Interviewer: What surface of the target does the binder cover?

Designer: Mostly strands and their connecting loops, where charged side chains surround a hydrophobic patch. The target is a TfoX N-terminal domain-containing protein from Microbacterium, possibly just one domain of it. All the structures and binding effects here are computed from models, not measured.

Interviewer: The target sequence is: MAESGLEEKRMFGTRAFLLNGRILVGTRKAGVLLVRVSEERGTELLTEPGVSVAVMGKKSMGASWLDIDPAVIEADEELMFWVDAARESAAD

The starting antibody Fv is: VH: EVHLQQSGPELVKPGASVKMSCKTSGYTSTDYLMHWMKQSHGKSLEWIGGIIPVLEKVTYNQKFKVRATLTVGRSSSTAYMDLRSLTSEDSAVYYCVREEEYGGDSSDVWGAGTTVTVSS VL: DIVLTQSPGSLTVSLGQRATISCRASESLIYSGNNYLHWYQQKPGQSPKLLIYRASNLAFGIPARFNGSGSGTDFALTINPVEADDVATYFCQQNKNGFLTFGGGTKLEIK

This is the structural model for those sequences.
């Protein structure tokens, strides 16, 4: 039974967290963590160090998609903060 | 409604390349894993590779890695597979598939397939 | 690569009987508490259709006469009772690490 809707699985050898097949947390190139949140939550989190709006090619993906610099994610504790942020935004 | 529209059949000579397309609609395609599959007549499926647009990640079955390239056109909502150096063994139906939605109201979405025939 | 071995290659049953198809994986398909083994049905001239995900969960809209079982390396698809609409080829598929492989397929026929 899926708890809060998020599933952790491996995608191409790296950890990913999904809601009904939709990727909410995953690792991009250079270890950058991509996190899906609500637009409101993303706007709040953009004030945190190492957090920026994700860009696909040259296009901004908006405040609901955040890139997290790997330098600010040194342990599973920091990773779980972002997973929890995605989970909470999906629950709303 | 979710739909994957694949490009039409291809008839090509050995040694040629084909680039086939998979236009997506009814969902935000950048957020989902898309796979490409090969099925020779009367045979099982083979995974060619997958692409996760939002992660800018692509990976390939090692069997196809040298000859296959997966890309996406974000503004056109279209995924592409380029397959090079074709032989008669590449005659098959090729599918694009959106990765599963489990536990919800939906299921995998498969394109109808693109038939490639490599004639001598 | 994770090898999936299906048996039998073909199966002929009467309407109303039970059909059982097995799939064996070359290594465990468990990751984070889930079995990453799925079952598909493919009718002639059609794309494959998901029946069972993560070993035992019925996909949306699939009738309860389809049942998936097993864990780790040994899995089965059971159809009971078999109906005329079930004439198809059935495949198991795994995505444990995101690298997909398929079983060889089992063709179901009704006599």
């Amino acid at each position: 039974m899926a708890e809060s809707g998020l599933e952790e699985k491996r995608m191409f050898g790296t950890r990913a967290f999904l809601l009904n097949g939709r990727i909410l947390v995953g690792t991009r190139k250079a270890g950058v963590l991509l996190v899906r949140v609500s637009e409101e939550r993303g706007t709040e989190l953009l004030t945190e160090p190492g957090v920026s709006v994700a860009v696909m090619g040259k296009k901004s993906m908006g405040a609901s998609w955040l890139d997290i610099d790997p330098a600010v994610i040194e342990a599973d504790e920091e990773l779980m903060f972002w997973v929890d942020a995605a989970r909470e935004s999906a629950a709303d | 409604e979710v739909h994957l529209q694949q490009s039409g059949p291809e008839l090509v000579k050995p040694g040629a390349s084909v680039k086939m397309s998979c236009k997506t609609s009814g969902y935000t395609s950048t957020d989902y894993l898309m796979h490409w599959m090969k099925q020779s007549h009367g045979k099982s499926l083979e995974w060619i590779g997958g692409i996760i647009p939002v992660l800018e990640k692509v990976t390939y079955n090692q069997k196809f890695k040298v000859r296959a390239t997966l890309t996406v056109g974000r503004s056109s909502s279209t995924a592409y597979m380029d397959l090079r150096s074709l032989t008669s063994e590449d005659s098959a139906v090729y599918y694009c598939v959106r990765e599963e939605e489990y536990g919800g109201d939906s299921s995998d979405v498969w394109g109808a397939g693109t038939t490639v025939t490599v004639s001598s | 690569d994770i090898v999936l071995t299906q048996s039998p290659g073909s199966l002929t049953v009467s309407l109303g009987q039970r059909a059982t198809i097995s799939c064996r994986a070359s290594e465990s398909l468990i990751y984070s508490g889930n079995n990453y083994l799925h079952w598909y049905q493919q009718k002639p001239g059609q794309s494959p259709k998901l029946l069972i995900y993560r070993a035992s969960n019925l996909a949306f809209g699939i009738p309860a006469r389809f049942n998936g079982s097993g864990s780790g390396t040994d899995f089965a698809l059971t159809i009971n009772p078999v109906e005329a609409d079930d004439v198809a080829t059935y495949f198991c598929q795994q995505n444990k690490n995101g690298f997909l492989t398929f079983g060889g397929g089992t063709k179901l026929e009704i006599k």

HC and LC mark the binder's heavy and light chains, each numbered sequentially. The first trial combines HC Lys57Leu, LC Tyr36Asn and LC Gly98Asp. HC Lys57 rests on target Phe12 and hydrogen-bonds to Thr14 and the Thr27 backbone. LC Tyr36 bonds to target Glu7 and the Glu8 backbone and lies against Lys9, while LC Gly98 skims target Arg10 to Phe12. Is this a predicted improvement?

Designer: No, the prediction is a step backward. The binder shifts: HC Leu57 only brushes target Met61, LC Asp98 brushes target Lys59, and LC Asn36 finds no lasting partner. HC Asp31 also loses its salt bridge to target Arg22. Lost polar anchors may explain the shift, but no single edit can be blamed.

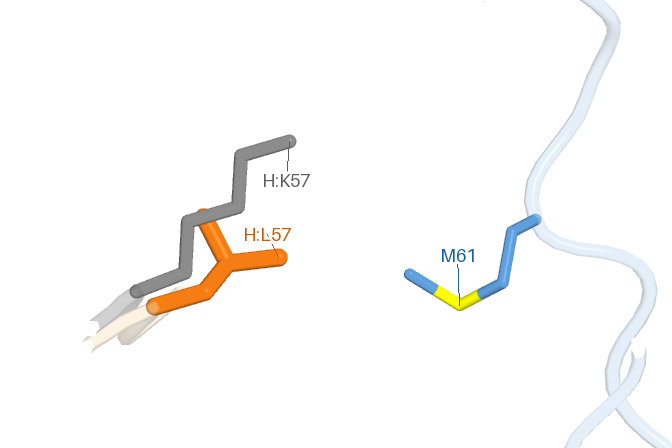
HC Lys57Leu near target Met61, with the old binder laid onto the new pose, the old side chain gray, the new one orange and target residues blue. In every panel, a dashed line is a polar contact in that particular model; the text counts only contacts that most of the models share.

Interviewer: Next come HC Thr59Ile, LC Lys96Glu and LC Phe99Lys. HC Thr59 and LC Phe99 both touch target Phe12, and LC Lys96 grazes target Arg10. True or false: predicted binding changes very little from the starting design.

Designer: False; it deteriorates sharply, and the model cannot place the binder reliably. Putting a charged lysine where an aromatic ring meets target Phe12 is a plausible cause, though the other edits may contribute.

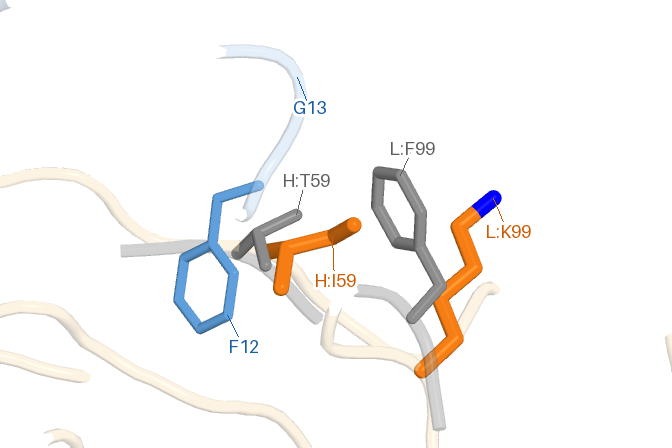
LC Phe99Lys and HC Thr59Ile beside target Phe12 and Gly13.

Interviewer: Take HC Leu55Tyr, HC Lys57Met and LC Tyr36Asn. HC Leu55 sits against target Gly26, Arg28 and Leu34, and the other two have the contacts I described earlier. Estimate whether this improves, impairs or maintains binding.

Designer: It likely impairs it. The binder adopts a different pose. HC Tyr55 touches target Thr14, Arg28 and Leu34 and bonds to the Thr27 backbone. HC Met57 moves to target Leu34, Met56, Met61 and Trp65, and LC Asn36 bonds to target Lys58. These contacts apparently don't repay the ones given up.

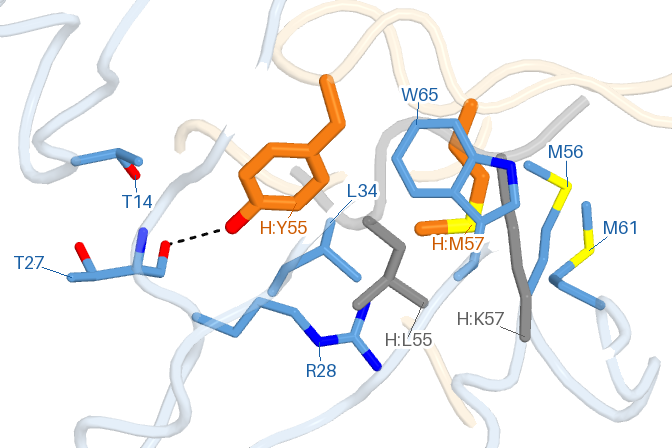
HC Leu55Tyr and HC Lys57Met among target Thr14, Thr27, Arg28, Leu34, Met56, Met61 and Trp65, with the old binder laid onto the new pose.

Interviewer: HC Glu56, in CDR-H2, forms a salt bridge with target Arg28, touches Met56 and bonds to the Gly57 backbone. What's the verdict on HC Glu56Tyr?

Designer: Unfavourable, with much weaker predicted binding. The tyrosine lies against target Arg28 and Met56 and bonds to the Val55 and Gly57 backbones, but it can't form the salt bridge. That suggests the negative charge matters more than added bulk.

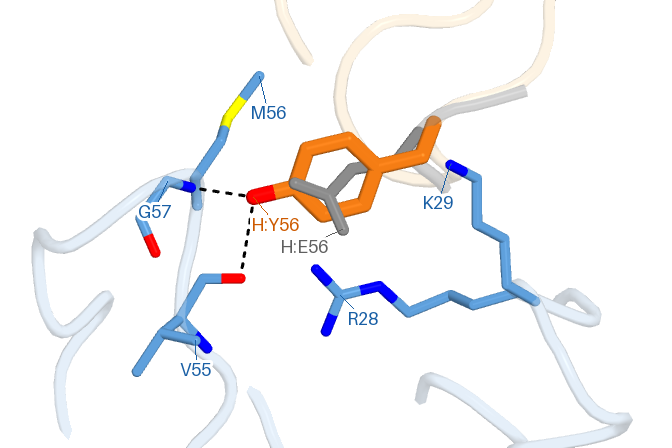
HC Glu56Tyr with target Arg28, Lys29, Val55, Met56 and Gly57.

Interviewer: Now HC Glu56Thr comes with HC Leu33Pro and HC Ile52Val. HC Leu33 and Ile52 both touch target Met11 and Phe12, and the isoleucine also reaches Ile23. Is this expected to improve on the best design so far?

Designer: No, it's a predicted step backward. HC Pro33 keeps only target Met11, HC Val52 keeps Phe12 and Ile23, and HC Thr56 hardly reaches Arg28 or Met56. Thinner hydrophobic cover and the missing salt bridge could both contribute.

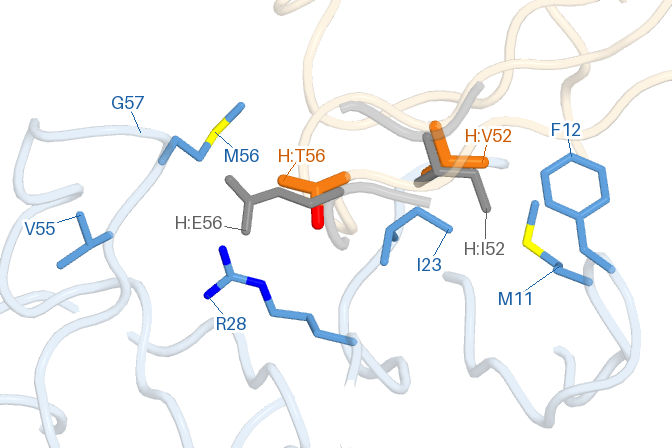
HC Ile52Val and HC Glu56Thr with target Met11, Phe12, Ile23, Arg28 and Val55 to Gly57.

Interviewer: Consider HC Val58Thr, HC Ser106Gly and LC Tyr31Arg. Neither HC residue has a steady contact. LC Tyr31 lies along target Glu8, Lys9 and Arg10 and hydrogen-bonds to Glu8. True or false: predicted binding barely changes.

Designer: False; it falls steeply, and no trustworthy pose emerges. Arginine may sit poorly beside the positive target Lys9 and Arg10, although the HC edits could also disturb their loops.

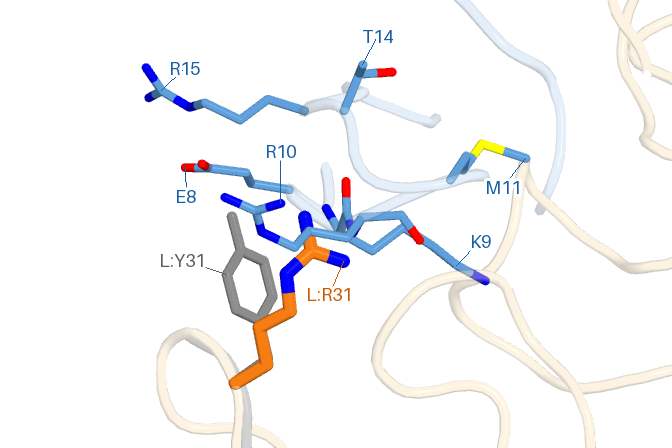
LC Tyr31Arg with target Glu8 to Met11, Thr14 and Arg15, the variant laid onto the earlier design's pose.

Interviewer: LC Tyr31Phe alone removes just the hydroxyl from that same tyrosine. Do you estimate that it improves, impairs or maintains binding?

Designer: It likely impairs it. The ring still covers target Glu8, Lys9 and Arg10, but the hydrogen bond to Glu8 is gone. I infer that the hydroxyl is useful on this charged strand.

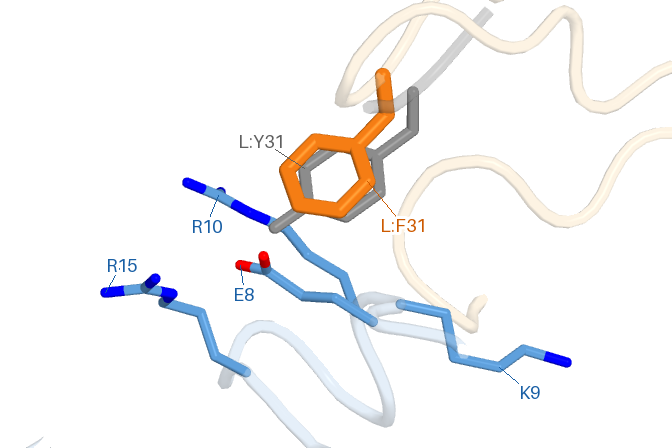
LC Tyr31Phe beside target Glu8, Lys9, Arg10 and Arg15.

Interviewer: HC Gly50, in CDR-H2, makes only glancing contact with target Phe12. What's the verdict on HC Gly50Leu?

Designer: Strongly unfavourable in the prediction, with no dependable placement of the binder. Glycine probably leaves room for the target's ring, and leucine would crowd that space.

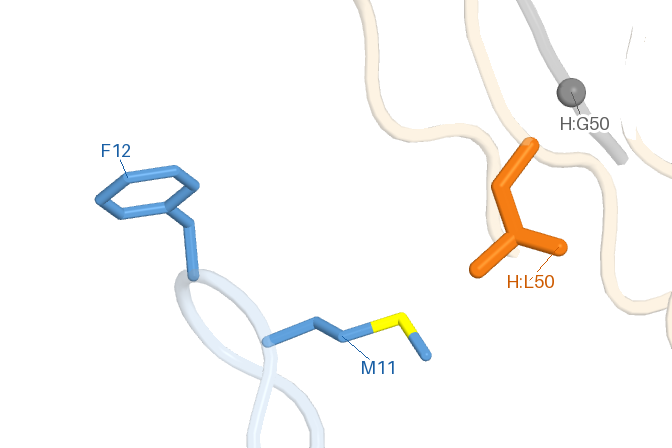
HC Gly50Leu near target Met11 and Phe12.

Interviewer: HC Glu101, in CDR-H3, rests against target Asn20. Is HC Glu101Ser predicted to improve on the best design so far?

Designer: Yes, it's a predicted improvement, and it carries forward. Serine keeps that contact and adds a hydrogen bond to the target Asn20 backbone, while HC Thr30 slips away from target Met56. The bond may help, as may removing a charge that has no salt-bridge partner.

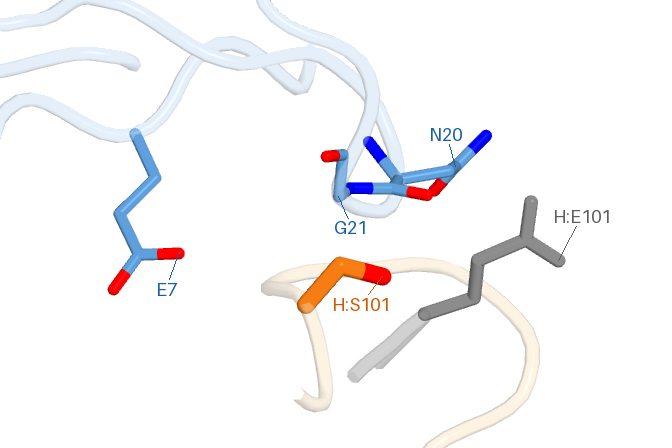
HC Glu101Ser with target Glu7, Asn20 and Gly21.

Interviewer: On that design, HC Thr59Val replaces a threonine touching target Phe12. True or false: predicted binding stays much the same.

Designer: False; it deteriorates. Valine still touches target Phe12, and framework HC Trp47 now does too. The contacts don't explain the loss.

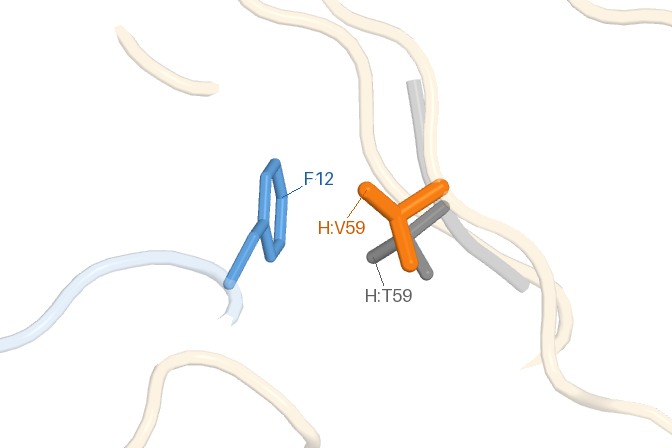
HC Thr59Val beside target Phe12.

Interviewer: Next are HC Thr30Asp, HC Lys57Leu and HC Ser101Ile. HC Thr30 now just grazes target Met56. HC Lys57 touches target Phe12 and bonds to Thr14 and Thr27, and HC Ser101 bonds to target Asn20. Estimate the effect on binding.

Designer: It likely improves, and all three edits carry forward. HC Ile101 nestles against target Leu18, Gly21, Arg22 and Ile23. HC Leu57 keeps target Phe12 without the hydrogen bonds, and HC Asp30 has no stable contact. HC Asp31 loses its bonds to target Arg22 and Ile23. New hydrophobic packing may outweigh those losses, but no edit is isolated. HC Lys57Leu also appears in the first trial, so its companions evidently matter.

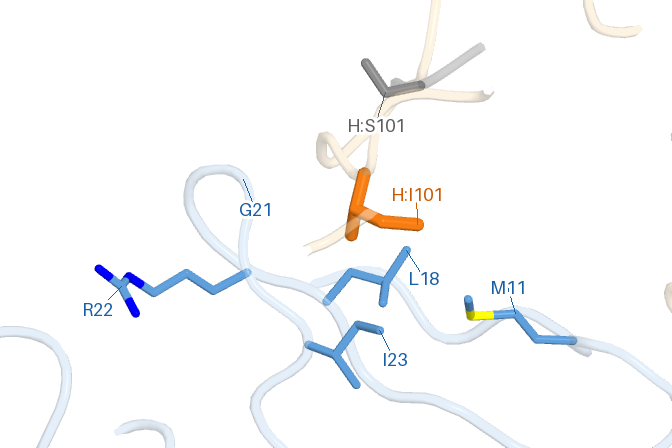
HC Ser101Ile with target Met11, Leu18, Gly21, Arg22 and Ile23, the old binder laid onto the new pose.

Interviewer: Now take HC Ser106Gly, LC Asn97Asp and LC Phe99Pro. HC Ser106 has no regular partner, LC Asn97 bonds backbone to backbone with target Gly13, and LC Phe99 covers target Phe12 and Gly13. What's the verdict?

Designer: Unfavourable, with far weaker predicted binding and an unresolved pose. Proline removes the aromatic ring and may bend CDR-L3 away from its backbone bond, though the three effects can't be separated.

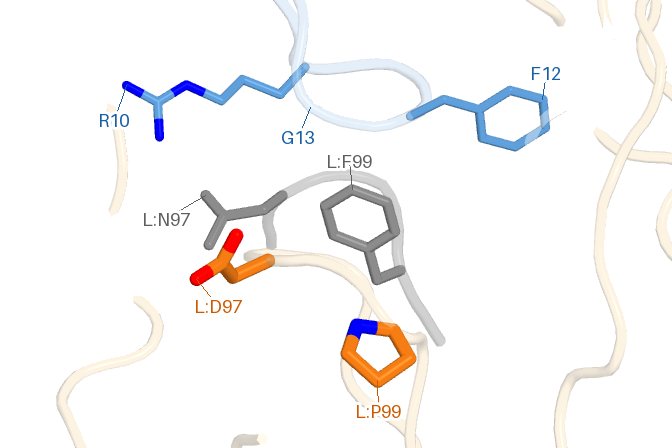
LC Asn97Asp and LC Phe99Pro with target Arg10, Phe12 and Gly13, the variant laid onto the earlier design's pose.

Interviewer: Another trial joins HC Ile101Phe, LC Tyr31Asn and LC Asn34Arg. HC Ile101 occupies the patch by target Leu18 and Ile23, LC Tyr31 holds target Glu8 to Arg10, and LC Asn34 has no consistent contact. Is it a predicted improvement on the best design so far?

Designer: No, the model has it as a step backward. HC Phe101 trades target Arg22 for Met11, and LC Arg34 gains a salt bridge to target Glu7. However, LC Asn31 scarcely meets target Arg10, LC Tyr36 loses target Glu7 and Lys9, and HC Leu33 loses target Met11. The weakened hold on the charged strand may outweigh the gains.

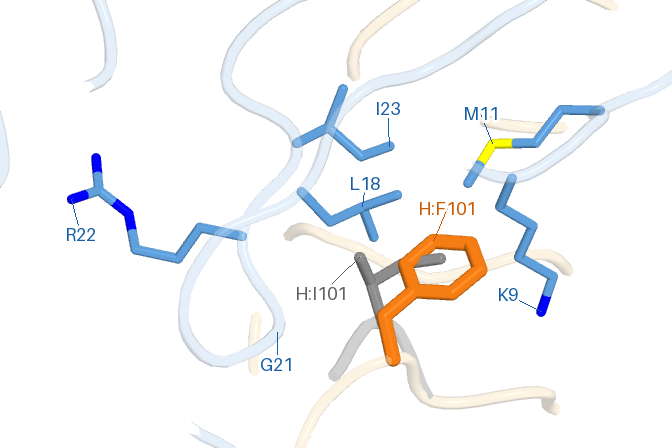
HC Ile101Phe among target Lys9, Met11, Leu18, Gly21, Arg22 and Ile23.

Interviewer: Consider HC Glu99Asp, LC Tyr31Leu and LC Lys96Pro. HC Glu99 forms a salt bridge with target Lys9, LC Tyr31 lies along that strand, and LC Lys96 skims target Arg10. True or false: little changes in predicted binding.

Designer: False; it deteriorates greatly, leaving the pose uncertain. Aspartate may be too short for the bridge, leucine lacks both ring and hydroxyl, and proline could distort CDR-L3. Any of these might be responsible.

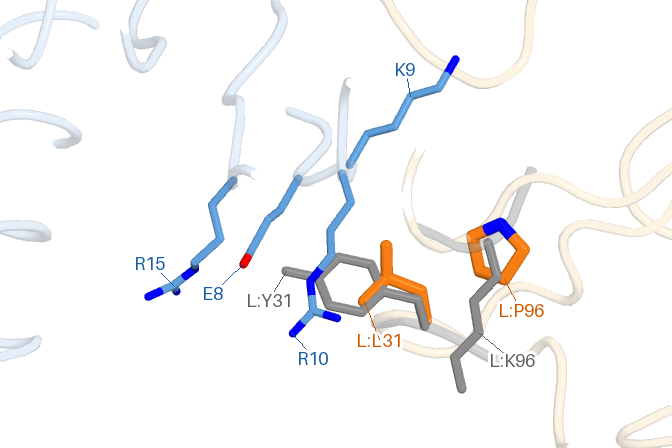
LC Tyr31Leu and LC Lys96Pro with target Glu8, Lys9, Arg10 and Arg15, the variant laid onto the earlier design's pose.

Interviewer: HC Leu55 now touches target Ile23 as well as Gly26, Arg28 and Leu34. Estimate whether HC Leu55Glu improves, impairs or maintains binding.

Designer: It likely impairs it severely, and the model settles on no convincing pose. Despite the nearby target Arg28, this spot is largely hydrophobic, so burying a carboxylate is probably costly.

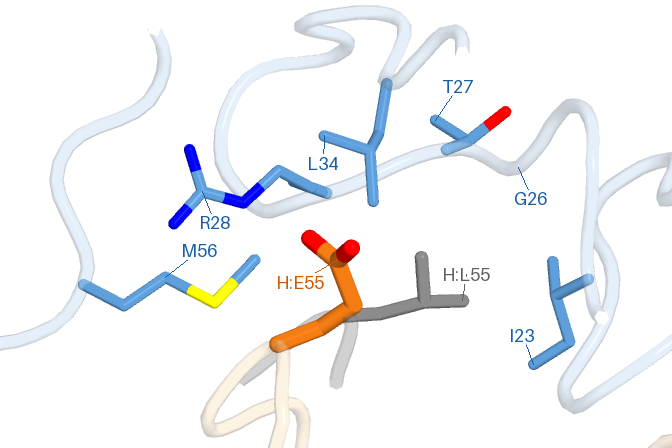
HC Leu55Glu with target Ile23, Gly26, Thr27, Arg28, Leu34 and Met56, the variant laid onto the earlier design's pose.

Interviewer: Take HC Leu33Phe, HC Glu99Trp and LC Tyr31Pro. The old residues touch target Met11 and Phe12, pair with Lys9, and cover Glu8 to Arg10, respectively. What's the verdict?

Designer: Very unfavourable: predicted binding is much weaker, with no credible placement. The larger rings may crowd the interface while the salt bridge and tyrosine hydrogen bond disappear, but I can't apportion the loss.

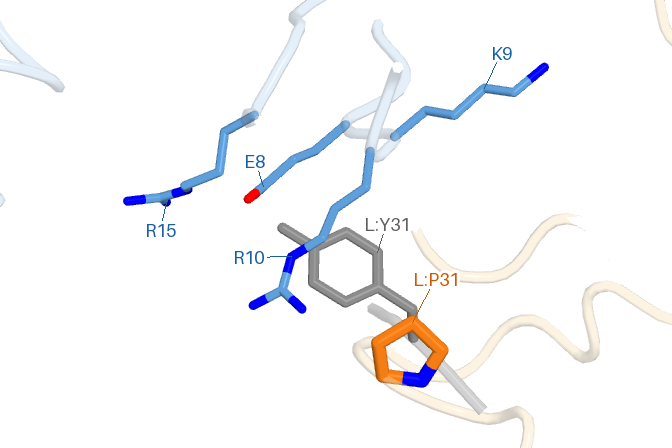
LC Tyr31Pro with target Glu8, Lys9, Arg10 and Arg15, the variant laid onto the earlier design's pose.

Interviewer: Which design is best overall?

Designer: The one carrying HC Thr30Asp, HC Lys57Leu and HC Glu101Ile, the last reached by way of serine. It is predicted to bind far better than the start, with a confidently modelled interface.

Its sequence is: VH: EVHLQQSGPELVKPGASVKMSCKTSGYTSDDYLMHWMKQSHGKSLEWIGGIIPVLELVTYNQKFKVRATLTVGRSSSTAYMDLRSLTSEDSAVYYCVREEIYGGDSSDVWGAGTTVTVSS VL: DIVLTQSPGSLTVSLGQRATISCRASESLIYSGNNYLHWYQQKPGQSPKLLIYRASNLAFGIPARFNGSGSGTDFALTINPVEADDVATYFCQQNKNGFLTFGGGTKLEIK

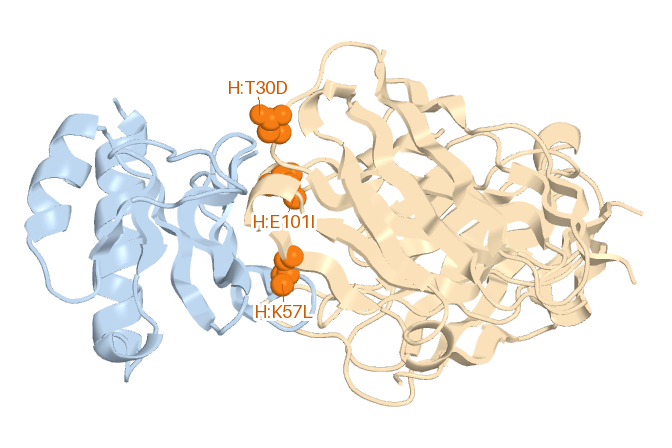
The whole final complex, with the target pale blue, the binder pale orange and the side chains that differ from the start as orange spheres.

Interviewer: What does this target want from a binder?

Designer: The predictions favor a snug enclosure for target Phe12, built from HC Leu33, His35, Trp47, Ile52, Leu57 and Thr59 and LC Phe99, with HC Gly50 left small. They favor hydrophobic side chains at HC 55, by target Ile23 and Leu34, and apparently at HC 101, by target Leu18 and Ile23, though that isoleucine is never tested alone.

Around this core, they favor complementary polar groups: HC Glu56 for target Arg28, HC Glu99 for target Lys9, LC Tyr31 for target Glu8, and LC Tyr36 and Arg54 for target Glu7. Single edits argue against charge at HC 55, bulk at HC 50, valine at HC 59, and losing either the HC Glu56 charge or the LC Tyr31 hydroxyl. Prolines in the contact loops and replacements for LC Phe99 also look risky, though that evidence comes only from combined edits.